# Minibinder design against a Cof-type HAD-IIB family hydrolase

The target is a Cof-type HAD-IIB family hydrolase from Lactobacillaceae.

Target sequence: MKKRGAFDLRYRLILSDIDGTLLNSNHQLTDEVKTAIKDYAAAGGTFVLASARPPLAMTALAHQMGLDVPLASLNGAVICQPQHGDLKILSATPWPAGIGSQAYEALAKLALSLNIFSGAHWYVNVVDAWVQQEAAITGFGAETAPMEQMLAEGLPVHKMLCMGEPAVVDRAEAIILAHPEWQLVASRSKRTYLEIVRQGVSKEAALRQLSDLFAIPMTETMALGDGENDLPMLKTAALGVTLANGLPVVLDAIKTVVPDNDHDGAAVAIRKYAMAKA

Starting binder: SARELIRRIKRRFQREANAIMLKMIPLFYQIFDAEDQLERLRRAGDRDRERIRELQRLLRRAERELERHRRELARVERRYEREMREAERLARR

The two are predicted to dock like this:
Amino acid sequence: MKKRGAFDLRYRLILSDIDGTLLNSNHQLTDEVKTAIKDYAAAGGTFVLASARPPLAMTALAHQMGLDVPLASLNGAVICQPQHGDLKILSATPWPAGIGSQAYEALAKLALSLNIFSGAHWYVNVVDAWVQQEAAITGFGAETAPMEQMLAEGLPVHKMLCMGEPAVVDRAEAIILAHPEWQLVASRSKRTYLEIVRQGVSKEAALRQLSDLFAIPMTETMALGDGENDLPMLKTAALGVTLANGLPVVLDAIKTVVPDNDHDGAAVAIRKYAMAKA
Amino acid sequence: SARELIRRIKRRFQREANAIMLKMIPLFYQIFDAEDQLERLRRAGDRDRERIRELQRLLRRAERELERHRRELARVERRYEREMREAERLARR
Repeated sequence: MKKRGAFDLRYRLILSDIDGTLLNSNHQLTDEVKTAIKDYAAAGGTFVLASARPPLAMTALAHQMGLDVPLASLNGAVICQPQHGDLKILSATPWPAGIGSQAYEALAKLALSLNIFSGAHWYVNVVDAWVQQEAAITGFGAETAPMEQMLAEGLPVHKMLCMGEPAVVDRAEAIILAHPEWQLVASRSKRTYLEIVRQGVSKEAALRQLSDLFAIPMTETMALGDGENDLPMLKTAALGVTLANGLPVVLDAIKTVVPDNDHDGAAVAIRKYAMAKA
Repeated sequence: SARELIRRIKRRFQREANAIMLKMIPLFYQIFDAEDQLERLRRAGDRDRERIRELQRLLRRAERELERHRRELARVERRYEREMREAERLARR
């Protein structure tokens, strides 16, 4: 006797951004969106969160949202699964060998807060004002460690976060751009932030990695997102879905649009497109 | 020892720079927020002159206060650089 949930799935894998997509403008996951995700998972779907957040901060956020799902943390540099009080790393993409030490040496000359994310760990030399603010925002604390020594000993770097005055962050960005041989990509999530990951790390790459990890063909993938940095993921998925609150450039490029994040658009996306219509 | 001196110089600098930066960070966000709101009003053609003047005043105050903190931070940085050069000279003896 075969058992089927109430729904057959058109798309067995969904990769979704969190802020502006799953969360409303009050930064809450509504019961309607949460129930849609849970119904999808109960029907056999794999729902995955994507975020720039580090693994432990992302785990804490998923817990607050009441979701037990895989996480594409650090924009996919670390793909992990929460497991009964622990965290299983499913895939990780560190910076090229030796580059952490070289980049750290160059950037340490600037008046910046340098932060290294290595697996589940957030390392700093000192808890400065920027680190204090980031910890308060995320609810997750950094570990003080001798970063220069650890990098020289081969500490894997999945992401570096540089925080500081905008003009100093501009100089850090210029240093990264001047070293294409490092194979790093830098982006500005805020005028005071520079986030540095290995070239090829992206939510798009994470979707492909998840397809392989869960043995779900790319033709059965759906992606949800509202920001410009979501476009490659949205275009690569078999179905990319954006919300009415999406940026103009995203709305121009993505044909499937659901209600905005204050009107449960993500739930509409899941139910209308990913779940089967019997 | 020279190593202990260097550590003390770094800790002092870190405490002083952090105290100043804690005052500067909220100002960055006040400035960014005011600039973003002014840009949104400009794009929408909004003519709420009282709101625009309020945002401009906030922006000017925050920028002036930020510049005061920048000057203080620069002074702290110059002292740190001077003290570190001297400590490194002593370490070579």

All structures and changes in binding described here are computational predictions, and none was measured experimentally.

## Helix 1 and the target surface from A129 to R191

Trial 1 combined I25V, D36E and E77R, and was predicted to bind far worse than the starting design, the initial reference. On binder helix 1, I25 had rested against target A129 and W130, and D36 had formed a salt bridge with target R191. E77, on helix 2, had no stable contact. The variant could not be placed reliably, leaving the cause unclear.

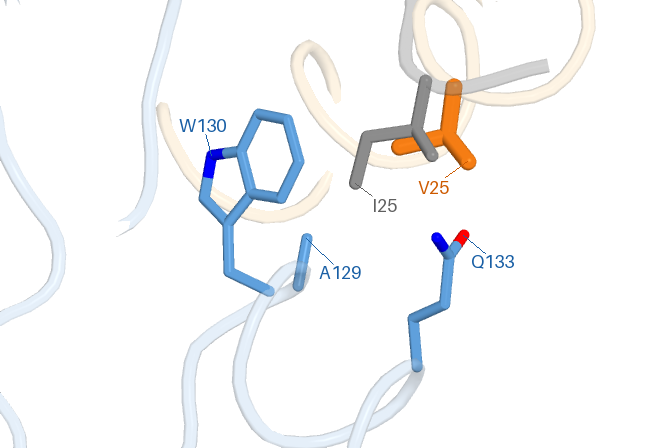
I25V overlaid on the reference pose near target A129, W130 and Q133, with the old side chain gray, the new one orange and target residues blue. Each close-up shows one of several predicted models, with close polar atoms joined by dashes; the text counts only contacts that most of the models share.

Trial 2, with N18Q, E35Y and R70S, was also predicted to bind far worse. Binder N18 had hydrogen-bonded to the backbone of target A129, while E35 and R70 had paired with target R191 and E165. No dependable pose emerged. Removing the charges behind both salt bridges may have contributed.

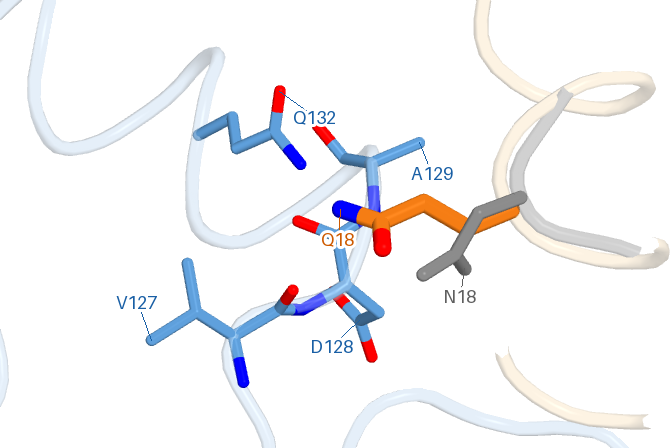
N18Q overlaid on the reference pose near target V127, D128, A129 and Q132.

In trial 3, M24H, E35Q and R70K sharply weakened predicted binding, and the binder's position was again uncertain. M24 had touched target E165. Lysine preserved the charge at binder position 70, but glutamine at 35 could not form a salt bridge with target R191, a possible cause.

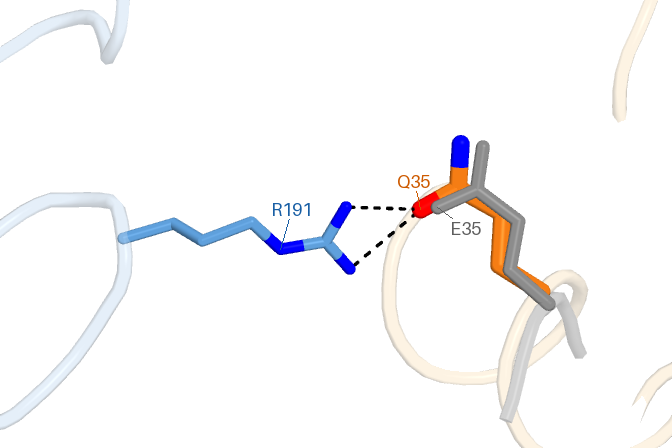
E35Q beside target R191.

Trial 4 introduced F28H and R40Y and was predicted to bind better. Like the phenylalanine, binder H28 lay against target W130, P166 and T192, but it added a hydrogen bond to E165. A polar ring plausibly suited this partly charged patch. Y40 made no lasting contact, although its contribution could not be separated. Nearby, binder Y29 gained contacts with target I137 and Y193, while F32 lost those with P166, R191 and T192. This variant became the reference.

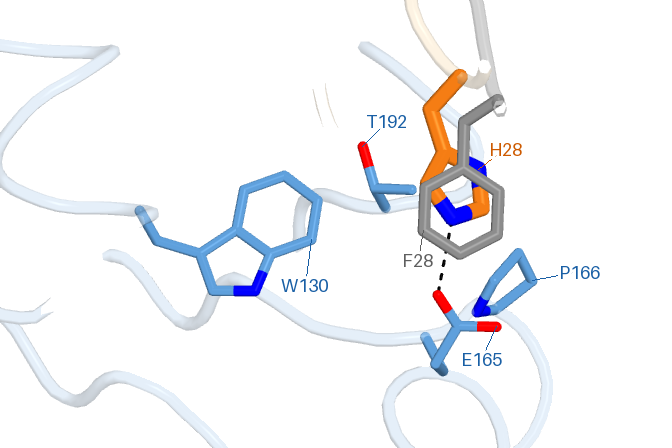
F28H among target W130, E165, P166 and T192.

Trial 5 made M21L, R43H and E77Y, and predicted binding fell steeply. Binder M21 had covered target A129 and W130, R43 had touched target P248, and E77 had no consistent partner. Without a reliable pose, the loss could not be traced to any one substitution.

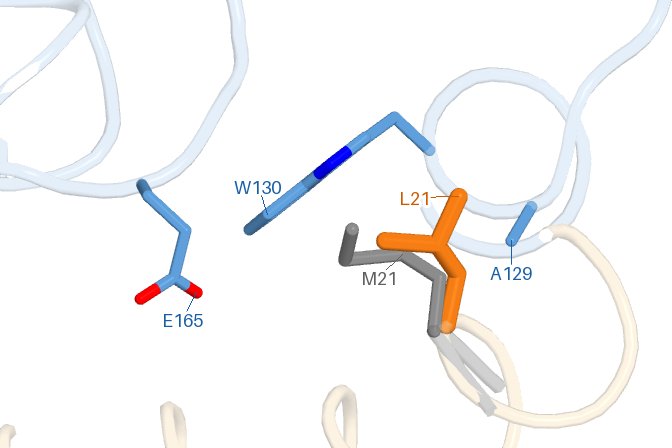
M21L overlaid on the reference pose near target A129, W130 and E165.

Trial 6 paired L22F with Y29H and was predicted to bind far worse. Binder F22 kept the leucine's contact with target A129, though neighboring M21 lost its own. H29 gave up the tyrosine's hydrogen bond to target Y193 and only grazed Q133, I137 and K190. The smaller ring may have fitted poorly there without gaining a hydrogen bond in return.

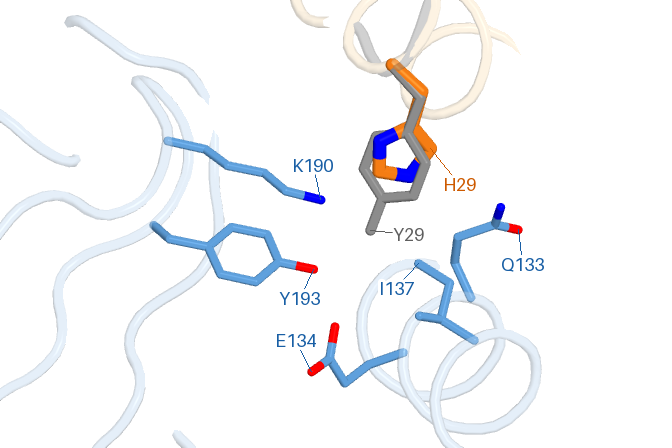
Y29H near target Q133, E134, I137, K190 and Y193.

Trial 7, carrying N18I, M21V and L22Y, was predicted to bind much more weakly and gave no trustworthy pose. All three binder positions had contacted target A129. Isoleucine cannot supply the side-chain hydrogen bond that N18 had made to that residue's backbone, which may explain part of the loss.

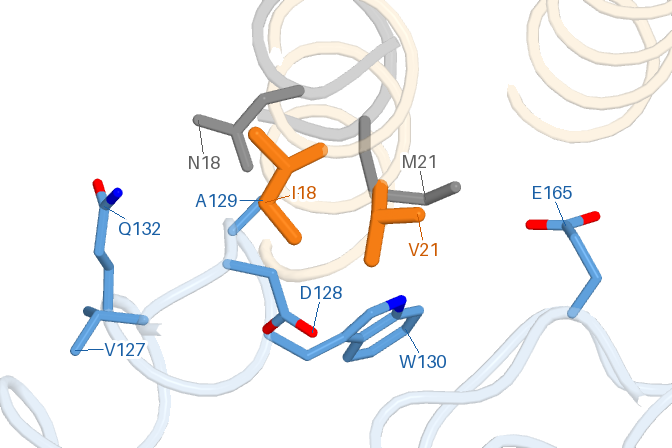
N18I and M21V overlaid on the reference pose near target D128, A129, W130 and E165.

## The patch around target Q133 and E165

Trial 8 tried M24I, H28Y and R70Q, leaving predicted binding about the same. Binder I24 and Q70 both lost touch with target E165, but Y28 retained the hydrogen bond to it and the contacts with W130, P166 and T192. The pose shifted, bringing binder F32 back against target P166 and R191. The R70 salt bridge therefore seemed dispensable in this combination. The reference stood.

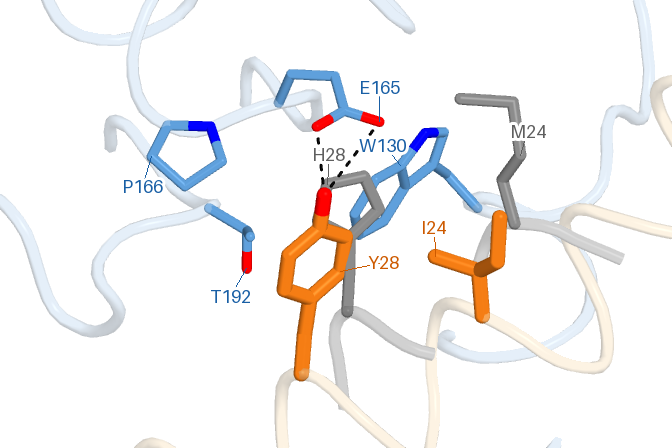
H28Y and M24I near target W130, E165, P166 and T192.

With Y29N, E39L and R43H, trial 9 was predicted to bind better. Binder N29 traded the tyrosine's broad contacts for a hydrogen bond to target Q133, suggesting that a small amide could serve here. H43 touched target P248 as the arginine had, and L39 had no regular partner. These contacts did not clearly explain the gain. All three substitutions entered the reference.

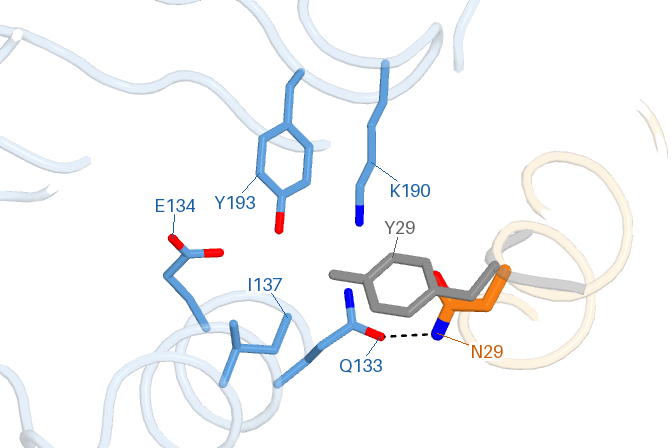
Y29N near target Q133, E134, I137, K190 and Y193.

Trial 10, M21L with L22F, made little difference to predicted binding. Binder L21 kept target W130 but lost A129, while the larger F22 reached Q132 as well as A129. Both had appeared in far weaker variants, so the accompanying substitutions or the older reference probably mattered there. Neither was adopted from this trial.

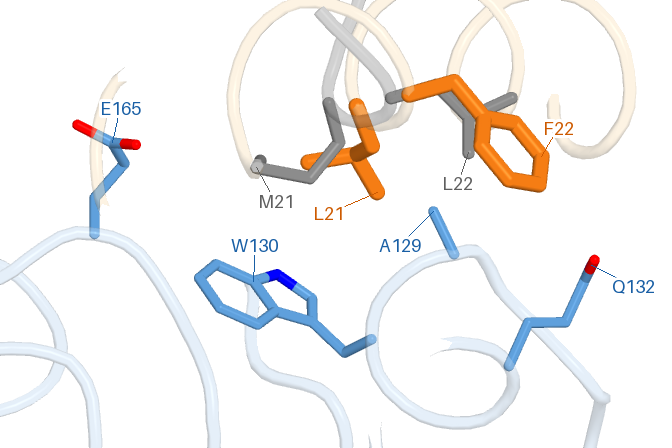
M21L and L22F near target A129, W130, Q132 and E165.

## Binder positions 25 and 35

Trial 11 brought together I25L, H28N and E35R and was predicted to bind far worse. No pose was dependable. Leucine changed the shape facing target A129, W130 and Q133, and asparagine removed the ring beside P166. Arginine at binder position 35 would be expected to repel target R191, the glutamate's former partner.

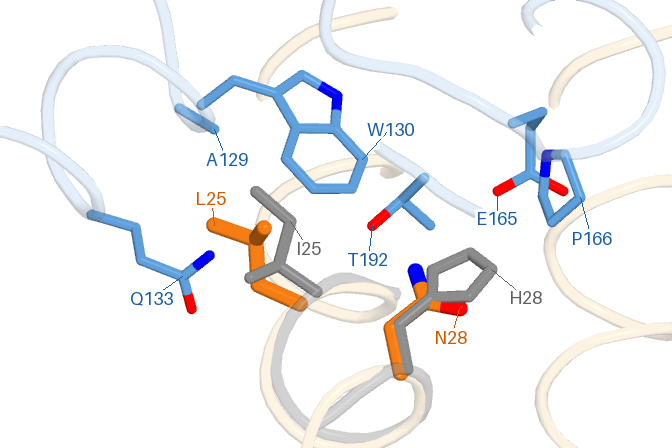
I25L and H28N overlaid on the reference pose near target A129, W130, E165 and P166.

In trial 12, I25V and E35M produced a large drop in predicted binding. Binder V25 still reached target A129, W130 and Q133, whereas uncharged M35 lost the link to R191. Binder N18 also lay less closely against target A129. The missing salt bridge was the likelier cause.

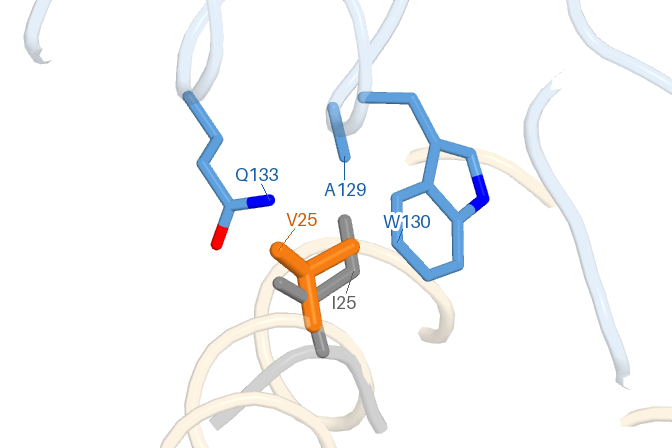
I25V against target A129, W130 and Q133.

Trial 13 used I25G and E35D and was predicted to bind far worse, with no reliable placement. Glycine removed the side chain facing target W130 and tends to destabilize helices. Aspartate kept the negative charge but may have been too short to reach target R191 well. Either could have been responsible.

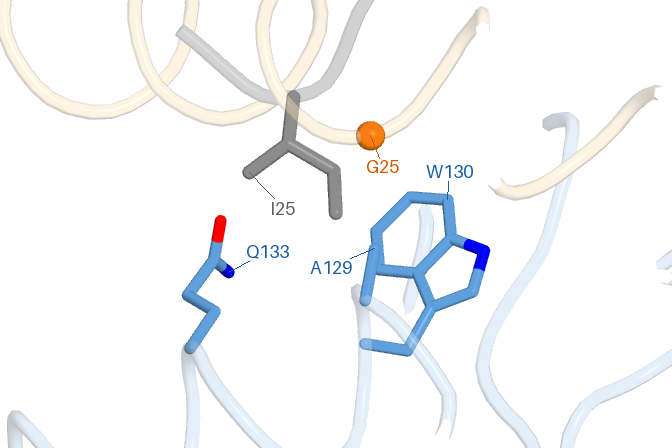
I25G near target A129, W130 and Q133.

## Helix 2 and the target surface from A108 to A111

Trial 14 combined M21L, R71P and Y80F, and predicted binding improved. Binder F80 settled against target L110 and A111, where the tyrosine had made no stable contact. Losing the hydroxyl plausibly suited these nonpolar residues. L21 kept target W130 but not A129. P71 made no lasting contact, though proline could have bent helix 2.

The pose shifted. Binder F13 reached target A111, Q14 hydrogen-bonded to the backbone of target V127, and L39 met target L247. Meanwhile binder M24 left target E165, and H28 left target W130. No single substitution could be credited, and all three joined the reference.

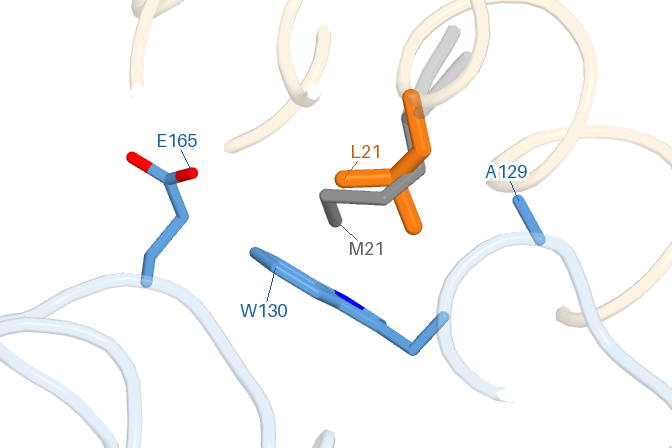
M21L near target A129, W130 and E165.

Trial 15, with K10N, F13Y and I25V, was predicted to bind about as well as the reference and was not adopted. Binder N10 gained a hydrogen bond to the backbone of target A108, Y13 stayed against A111, and V25 kept the isoleucine's partners. Binder R3 and R7 paired with target E148, perhaps offsetting losses that included Q14's backbone hydrogen bond. This tolerance of valine strengthened the case against E35M in trial 12.

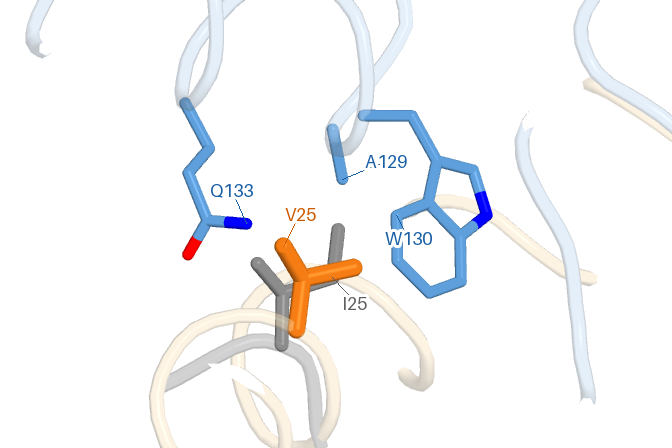
I25V against target A129, W130 and Q133.

Trial 16 made F32D and E81R and was predicted to bind worse. Binder D32 only brushed target K190, against which the phenylalanine had rested. R81 hydrogen-bonded to the target backbone from A108 to L110 but gave up the glutamate's salt bridge with R171. The pose moved, putting binder R70 near the like charge of target R191 and breaking binder Y40's hydrogen bond to target D226. The new bonds apparently did not compensate.

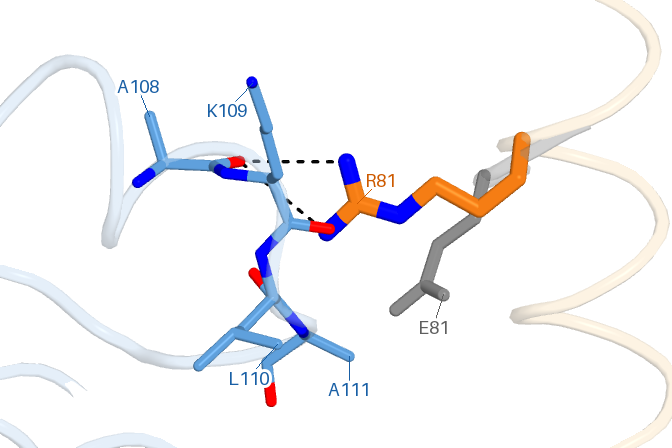
E81R near target A108, K109, L110 and A111, with the old binder overlaid on the new pose.

For trial 17, E35T, Y40F and E77V lowered predicted binding. Binder T35 lost the salt bridge with target R191. F40, lacking a hydroxyl, lost the hydrogen bond to target D226 and also its contact with L247. V77 kept target A111 but not E165, and binder L39 and E81 lost contacts too. Each substitution could have contributed.

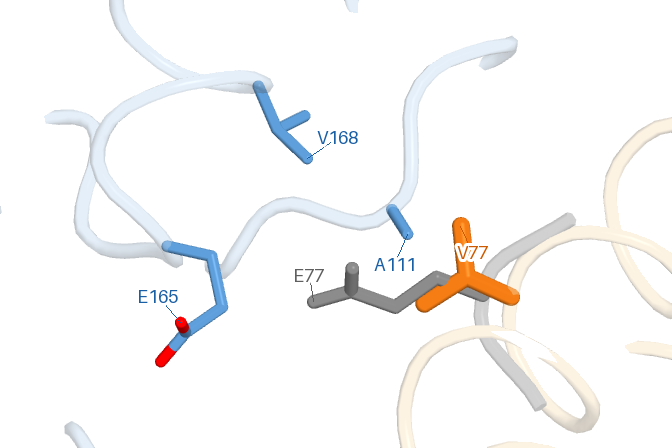
E77V near target A111, E165 and V168.

## The complex as a whole

The best design came from trial 14 and carried M21L, F28H, Y29N, E39L, R40Y, R43H, R71P and Y80F. It was predicted to bind far better than the starting design, with a confidently modelled interface.

Final binder: SARELIRRIKRRFQREANAILLKMIPLHNQIFDAEDQLLYLRHAGDRDRERIRELQRLLRRAERELERHRPELARVERRFEREMREAERLARR

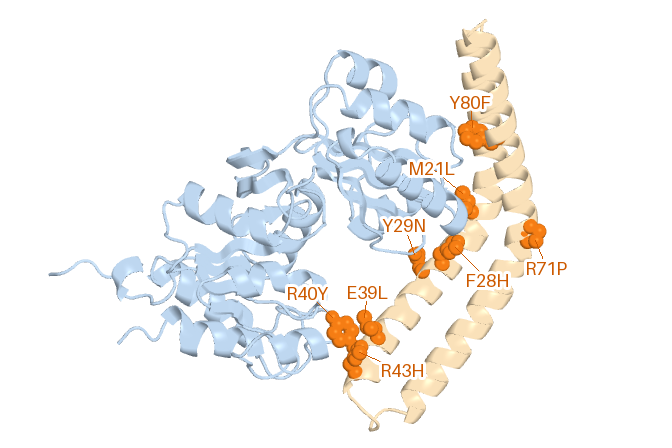
The whole final complex, with the target pale blue, the binder pale orange and side chains that differ from the start shown as orange spheres.

## What the target wants from a binder

The predictions most consistently favored glutamate at binder position 35, opposite target R191. Every variant that replaced it, even with aspartate, was predicted to bind worse, although each carried other substitutions.

Along helix 1, they favored asparagine at 18 for the backbone of target A129, and aliphatic side chains at 21 and 25 against W130. Position 28 suited a ring able to hydrogen-bond to target E165, either histidine or tyrosine. Further along, binder F32 lay against target K190, L39 and Y40 covered L247, and the Y40 hydroxyl reached D226.

On helix 2, the favored arrangement placed phenylalanine at 80 against target L110 and A111, glutamate at 81 opposite R171, and glutamate at 88 opposite K109. Binder M24 and R70 appeared more negotiable.

The predictions argued against removing or reversing the charge at 35. More tentatively, since these changes were never isolated, they disfavored replacing N18, placing glycine at 25, losing the rings at 28 or 32 or the hydroxyl at 40, and reversing the charge at 81.